Biochemist: Which surface of the target does our nanobody cover? The target is an RNA-binding protein from Bacillota, or possibly one domain of it.

Target sequence: MIKLTSPYITLGQLLKLTDWIASGGEAKSAVKTLKILINGLPDDRRGRKIYPGDTVIIEDKTYSIGQ

Starting nanobody: EVQLVESGGGLVQPGGSLRLSCAASGRSLSNDTMAWYRQAPGKGRELVAGIFGNIAEIYADSVKGRFTISRDNAKNTLYLQMNSLRPEDTAVYYCAARDRSWKYPGIIRPESYQYWGQGTLVTVSS

Backbone model:
Amino acid sequence: MIKLTSPYITLGQLLKLTDWIASGGEAKSAVKTLKILINGLPDDRRGRKIYPGDTVIIEDKTYSIGQ
Amino acid sequence: EVQLVESGGGLVQPGGSLRLSCAASGRSLSNDTMAWYRQAPGKGRELVAGIFGNIAEIYADSVKGRFTISRDNAKNTLYLQMNSLRPEDTAVYYCAARDRSWKYPGIIRPESYQYWGQGTLVTVSS
């Protein structure tokens, strides 16, 4: 479970936090190869803002975003 | 030099509560990533909860709803409030921290952390 202490987290920050990527350069490449759903819809934009109440699925892993 | 010292461990009955503290010294860690790990006998270290800068907290599924991580920047201290403790929570609990480094920016893997405390034992038993 991920609990925000800011208004939102970007997809790029989430990928780093969850260890799907190790660096900013890797983020650009990895986002293109990962299966990412936000609230059930495909979205691989690193700048995509993710808010409390959203659900993010990266490959087989589900992340519930709260506050 | 950054040093981390954990305290607050002990013996507690199932259903009980403990609050762990991690006092940091050497420099302020107010914007750094910090975490609590635990290691049960015969197992590897696992992430319990972490604070990712000032953006987010993450919790292992096994502790969500029961444990709360928090940080007091004025005291340079990280906390873990552990409620509704279960025998499977028995472990040595470690505090971990890193500088803001671009090289290992995650929060889950032990390799993302530079500084580790010595650990505090939590035993949950009838």

Structural biologist: It covers the target's N-terminal strand and a nearby helix, along with the loop after each. CDR2 runs along the strand, while CDR3 lies over the end of the helix and its loop. The structures and effects I describe all come from computation, not experiment. Numbering is sequential along each chain and follows no antibody scheme.

Biochemist: How does Gly106→Glu, in the binder's CDR3, change binding?

Structural biologist: It is predicted to erode binding severely. Gly106 sits just within reach of target Lys16, Leu17 and Asp19, and with glutamate no reliable complex emerges. There may be no room for a side chain, particularly an acidic one near the target's Asp19. The starting design remains our baseline, the best so far, on which each variant is built.

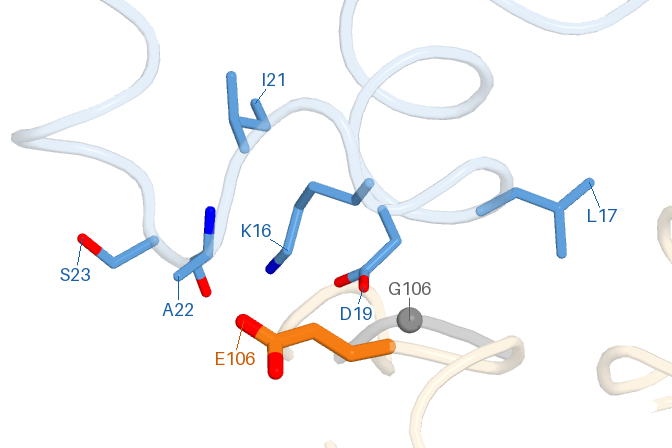
Gly106→Glu near target Lys16, Leu17 and Asp19, with the old residue gray, the new one orange and target residues blue. Only one of the repeated predictions is pictured each time, with dashes for its possible hydrogen bonds; the text counts only contacts that most of the models share.

Biochemist: What does Pro105→Gly, next door, do to affinity?

Structural biologist: It has no discernible effect on predicted affinity, so it isn't kept. Proline rests against target Ala22, whereas glycine forms a backbone-to-backbone hydrogen bond with it, and binder Phe52 gains contact with target Lys16. Those gains may just offset the loss of proline's packing and rigidity.

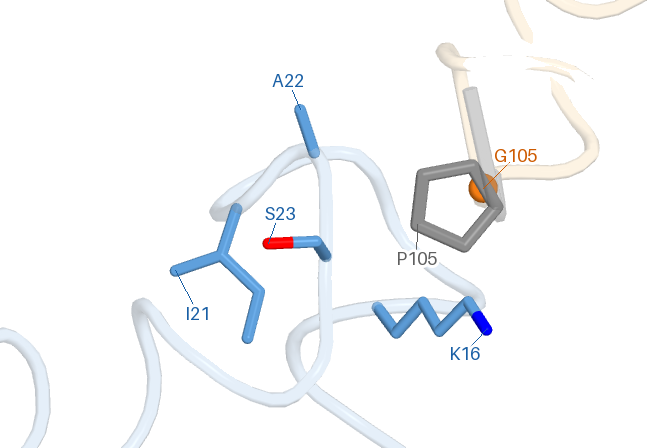
Pro105→Gly with target Lys16, Ile21, Ala22 and Ser23.

Biochemist: Does combining Ser28→Thr, Ile58→Phe and Pro105→Gly compromise binding?

Structural biologist: No, it's a predicted improvement, and all three enter the baseline. Position 28, in CDR1, has no lasting target contact either way. In CDR2, Ile58 packs against target Ile2, while Phe58 only grazes that residue and Met1. The Gly105 and Phe52 contacts just described reappear. Glycine alone is neutral, so the gain seems to need at least one other change, but the contacts don't reveal which.

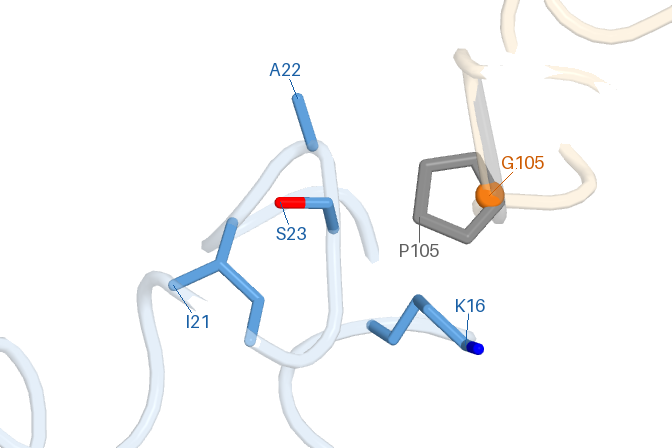
Pro105→Gly in the combined variant, with target Lys16, Ile21, Ala22 and Ser23.

Biochemist: Briefly, how does Ile108→His in CDR3 alter binding?

Structural biologist: It weakens modelled binding, so isoleucine stays. Both residues lie against target Thr18 and hydrogen-bond through their backbone to target Asp19. Histidine adds packing against that aspartate, and binder Phe58 settles onto target Ile2, so the contacts don't explain the loss.

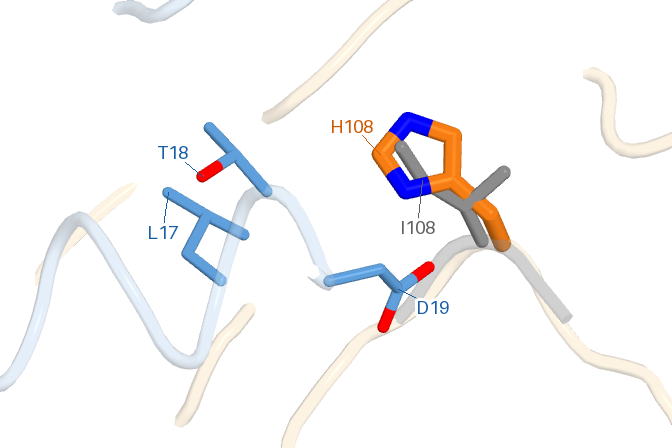
Ile108→His with target Leu17, Thr18 and Asp19.

Biochemist: How do you evaluate Phe52→Ile, in CDR2?

Structural biologist: Computed affinity decreases. The ring spans Lys16 and Leu17 on the target's helix, but isoleucine reaches only Leu17. Binder Ile55 also loses a hydrogen bond to target Ser6 and its packing against target Ile9, while binder Glu57 no longer rests on target Thr5. The ring may help seat the rest of CDR2, and it stays.

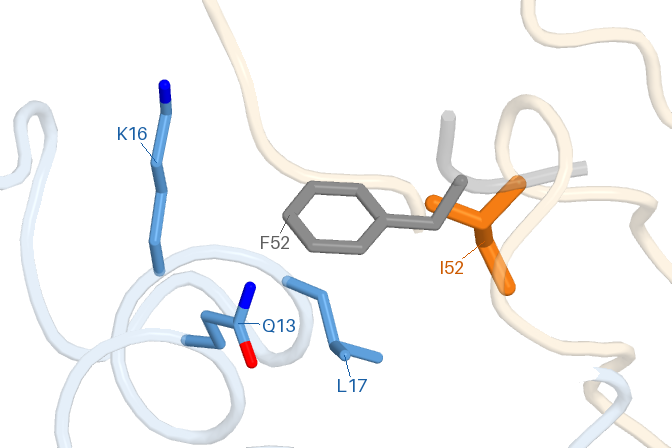
Phe52→Ile with target Gln13, Lys16 and Leu17.

Biochemist: Does Gly105→Ser compromise binding relative to the baseline?

Structural biologist: No, it's predicted to match it, and glycine is retained. Serine brushes target Lys16, Ile21, Ala22 and Ser23 but lacks the backbone bond to Ala22, and binder Phe52 loses its packing against target Lys16. As with proline here, those contacts look dispensable.

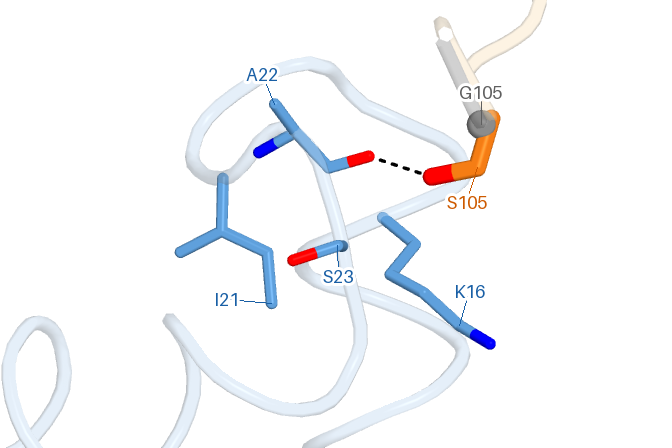
Gly105→Ser with target Lys16, Ile21, Ala22 and Ser23.

Biochemist: What happens to binding with Phe52→Val?

Structural biologist: It is expected to fall sharply. Where phenylalanine covers target Lys16 and Leu17, valine hardly reaches even the leucine. It is smaller than isoleucine and fares worse, suggesting that this position needs reach as well as hydrophobicity.

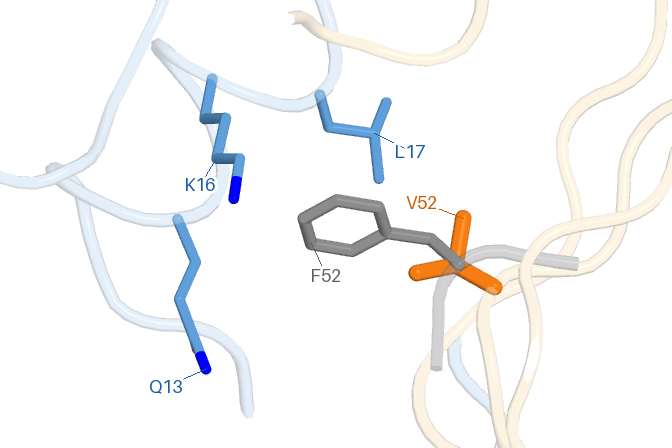
Phe52→Val with target Gln13, Lys16 and Leu17.

Biochemist: And the effect on affinity of Ile107→Leu, in CDR3?

Structural biologist: Predicted affinity increases, making this the new baseline. In the previous one, Ile107 simply packs against target Leu17. Leucine keeps that contact, and its backbone hydrogen-bonds to the backbone of Leu17 and to target Asp19. Moving the side chain's branch point away from the main chain may let the loop fit the helix end more closely.

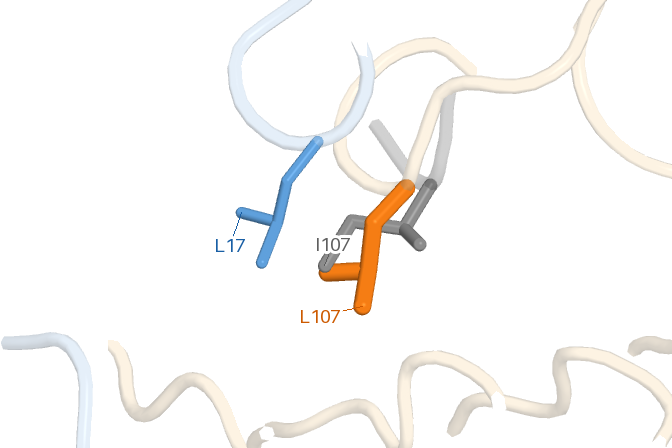
Ile107→Leu with target Leu17.

Biochemist: Does Ile108→Ser cost any binding?

Structural biologist: No, modelled binding is about level, so the baseline stands. Serine trades packing against target Thr18 for a side-chain hydrogen bond to target Asp19. Binder Glu57, Lys103 and Tyr104 gain contacts with target Lys3, Lys16 and Ala22, respectively, while binder Arg109 loses its backbone bond to the aspartate. The exchanges appear to cancel.

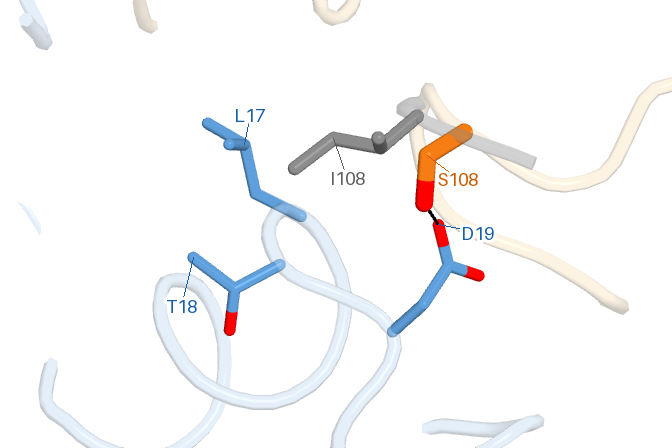
Ile108→Ser with target Leu17, Thr18 and Asp19.

Biochemist: Explain how Tyr59→Leu, in CDR2, changes binding.

Structural biologist: It greatly erodes predicted binding. The backbone bond to target Met1 survives, but the packing against target Lys3 disappears. New backbone bonds from binder Lys103 and Gly106 to target Lys16 and Asp19 don't compensate. Tyrosine's flat ring probably supports the long lysine side chain in a way leucine cannot.

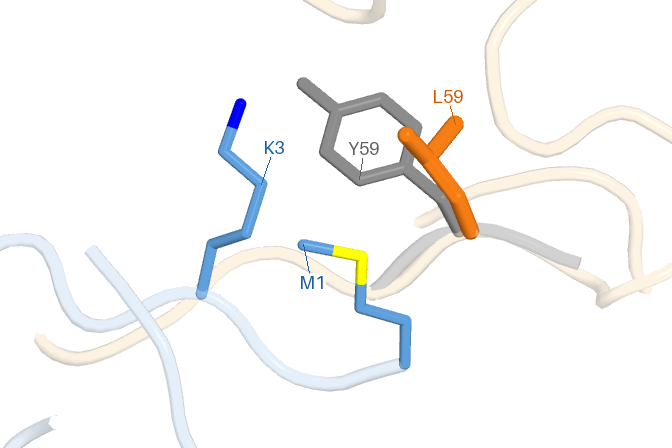
Tyr59→Leu with target Met1 and Lys3.

Biochemist: How does affinity respond to Asn54→Thr in the same loop?

Structural biologist: Computed affinity is essentially unchanged, and asparagine stays. Either residue hydrogen-bonds to target Thr5 through its backbone, which may be why the swap matters little.

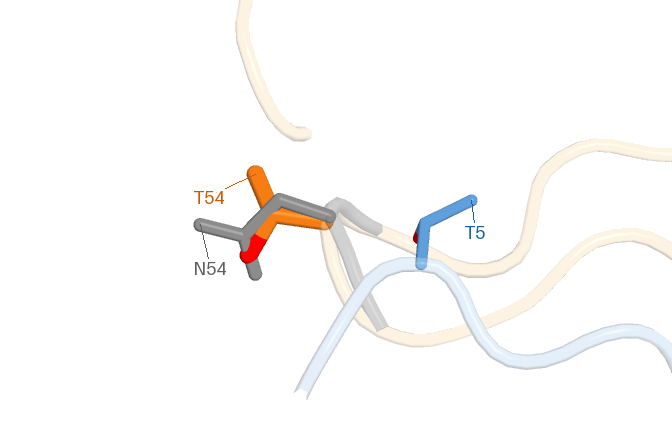
Asn54→Thr with target Thr5.

Biochemist: Does Glu57→Leu compromise binding?

Structural biologist: Yes, it's predicted to. Both residues pair with the backbone of target Lys3 and lean on target Thr5. In CDR3, Lys103 and Gly106 gain backbone bonds to the target, while Leu107 loses its bond to target Asp19. Glutamate's charge may suit the nearby target Lys3, though no salt bridge is modelled and the local contacts leave the cause open.

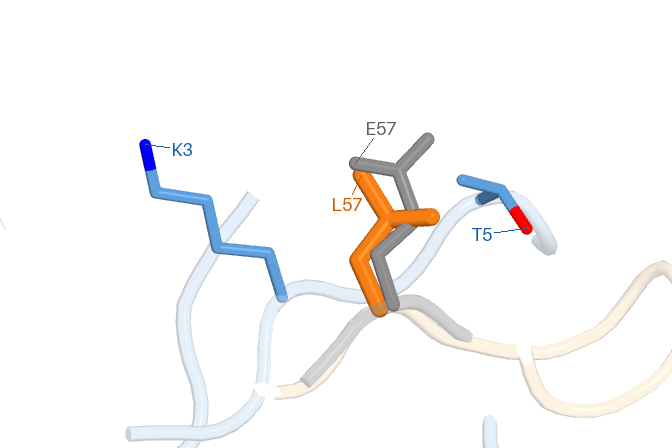
Glu57→Leu with target Lys3 and Thr5.

Biochemist: What does Phe52→Arg do to binding?

Structural biologist: It damages predicted binding badly. Phenylalanine lies across target Lys16 and Leu17, whereas the arginine variant cannot be placed on the target with confidence. Arginine has length, but its positive charge probably suits neither the lysine nor the nonpolar leucine.

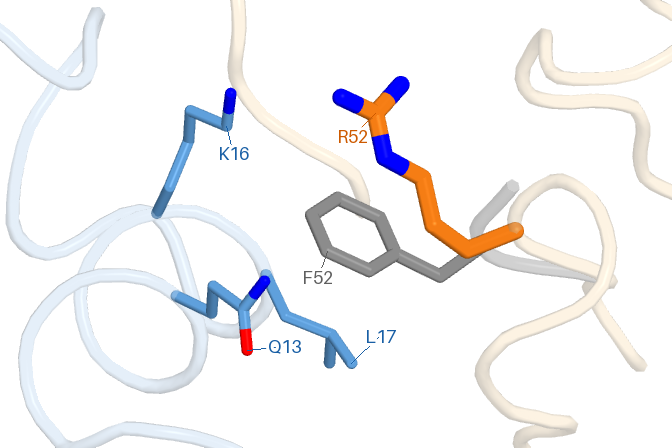
Phe52→Arg laid onto the baseline's pose, with target Gln13, Lys16 and Leu17.

Biochemist: What is your assessment of Phe58→Ser?

Structural biologist: Expected affinity drops, so phenylalanine remains. Both residues only skim target Met1 and Ile2, so the contacts offer no explanation. A bulky side chain might help support CDR2 itself.

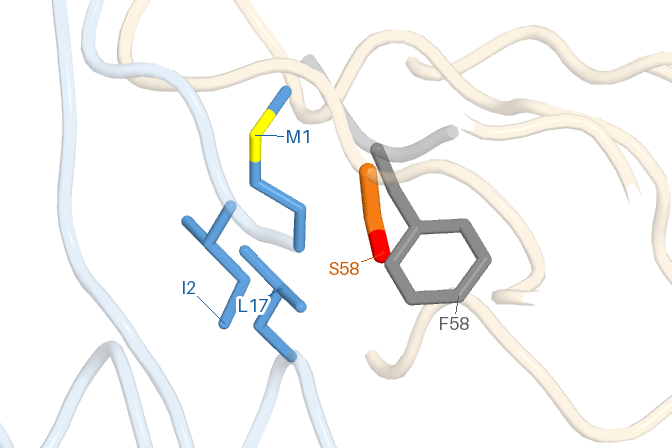
Phe58→Ser with target Met1, Ile2 and Leu17.

Biochemist: Does Ile108→His compromise binding on the present baseline?

Structural biologist: No, here it improves predicted binding and is carried forward. Histidine gives up packing against target Thr18, keeps the backbone bond to target Asp19, and adds both packing and a side-chain hydrogen bond to that aspartate. Binder Lys103, Tyr104 and Gly106 gain contacts with target Lys16, Ala22 and Asp19, respectively, although binder Arg109 loses its backbone bond.

The only sequence difference from the earlier, unfavorable histidine variant is Leu107, which may position its neighbor to engage the aspartate. Serine also makes a hydrogen bond here without a net gain, so that bond alone seems insufficient.

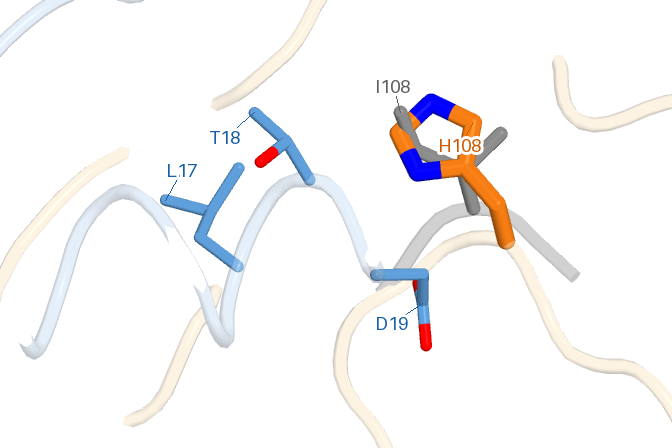
Ile108→His with target Leu17, Thr18 and Asp19.

Biochemist: How does Asn31→Asp, in CDR1, change binding?

Structural biologist: It leaves modelled binding as it is and isn't adopted. Neither residue makes a persistent target contact, so the added charge presumably has little to act on.

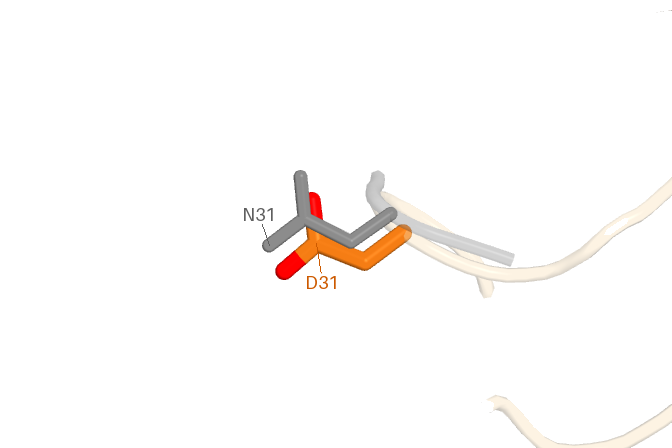
Asn31→Asp, with no target residue close enough to be drawn.

Biochemist: What is the joint effect of Phe52→Leu, Glu57→Val and His108→Gly?

Structural biologist: Predicted affinity decreases steeply. The baseline residues contact target Lys16 and Leu17, Lys3 and Thr5, and Asp19, respectively, and with all three replaced there is no trustworthy bound arrangement. Other changes at 52 and 57 are unfavorable too, but this variant cannot apportion the blame.

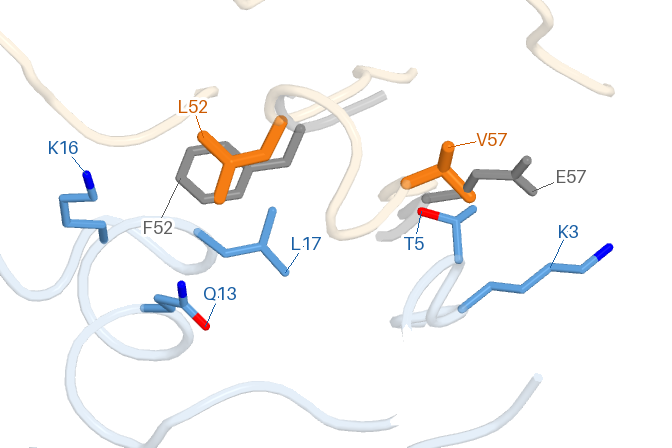
Glu57→Val and Phe52→Leu with target Lys3, Thr5, Gln13, Lys16 and Leu17.

Biochemist: Which design comes out best overall?

Structural biologist: The one carrying Ser28→Thr, Ile58→Phe, Pro105→Gly, Ile107→Leu and Ile108→His. It is predicted to bind far better than the starting design, with a confidently modelled interface.

Its sequence is: EVQLVESGGGLVQPGGSLRLSCAASGRTLSNDTMAWYRQAPGKGRELVAGIFGNIAEFYADSVKGRFTISRDNAKNTLYLQMNSLRPEDTAVYYCAARDRSWKYGGLHRPESYQYWGQGTLVTVSS

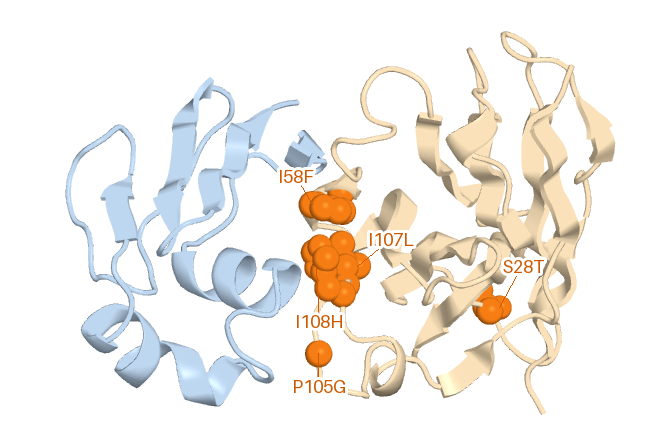
The whole final complex, with the target pale blue, the binder pale orange and side chains that differ from the start as orange spheres.

Biochemist: So what does this target want from a binder?

Structural biologist: The predictions favor a CDR2 that pairs its backbone with the target's N-terminal strand and following loop, through binder Ile55, Glu57 and Tyr59. They favor aromatic side chains around that pairing: Phe52 across target Lys16 and Leu17, Tyr59 against target Met1 and Lys3, and Phe58, which rests on target Leu17 in the final model. Glutamate is preferred to leucine at 57.

In CDR3, they favor glycine at 106, leucine at 107 against target Leu17, and histidine at 108 engaging target Asp19, provided Leu107 is present. Binder Arg109 also forms a salt bridge with that aspartate in the final model. Binder positions 31, 54 and 105 tolerate the alternatives tried.

Above all, the predictions argue against a smaller aliphatic or positively charged residue at 52, trading the ring at 59 for leucine, and putting glutamate at 106.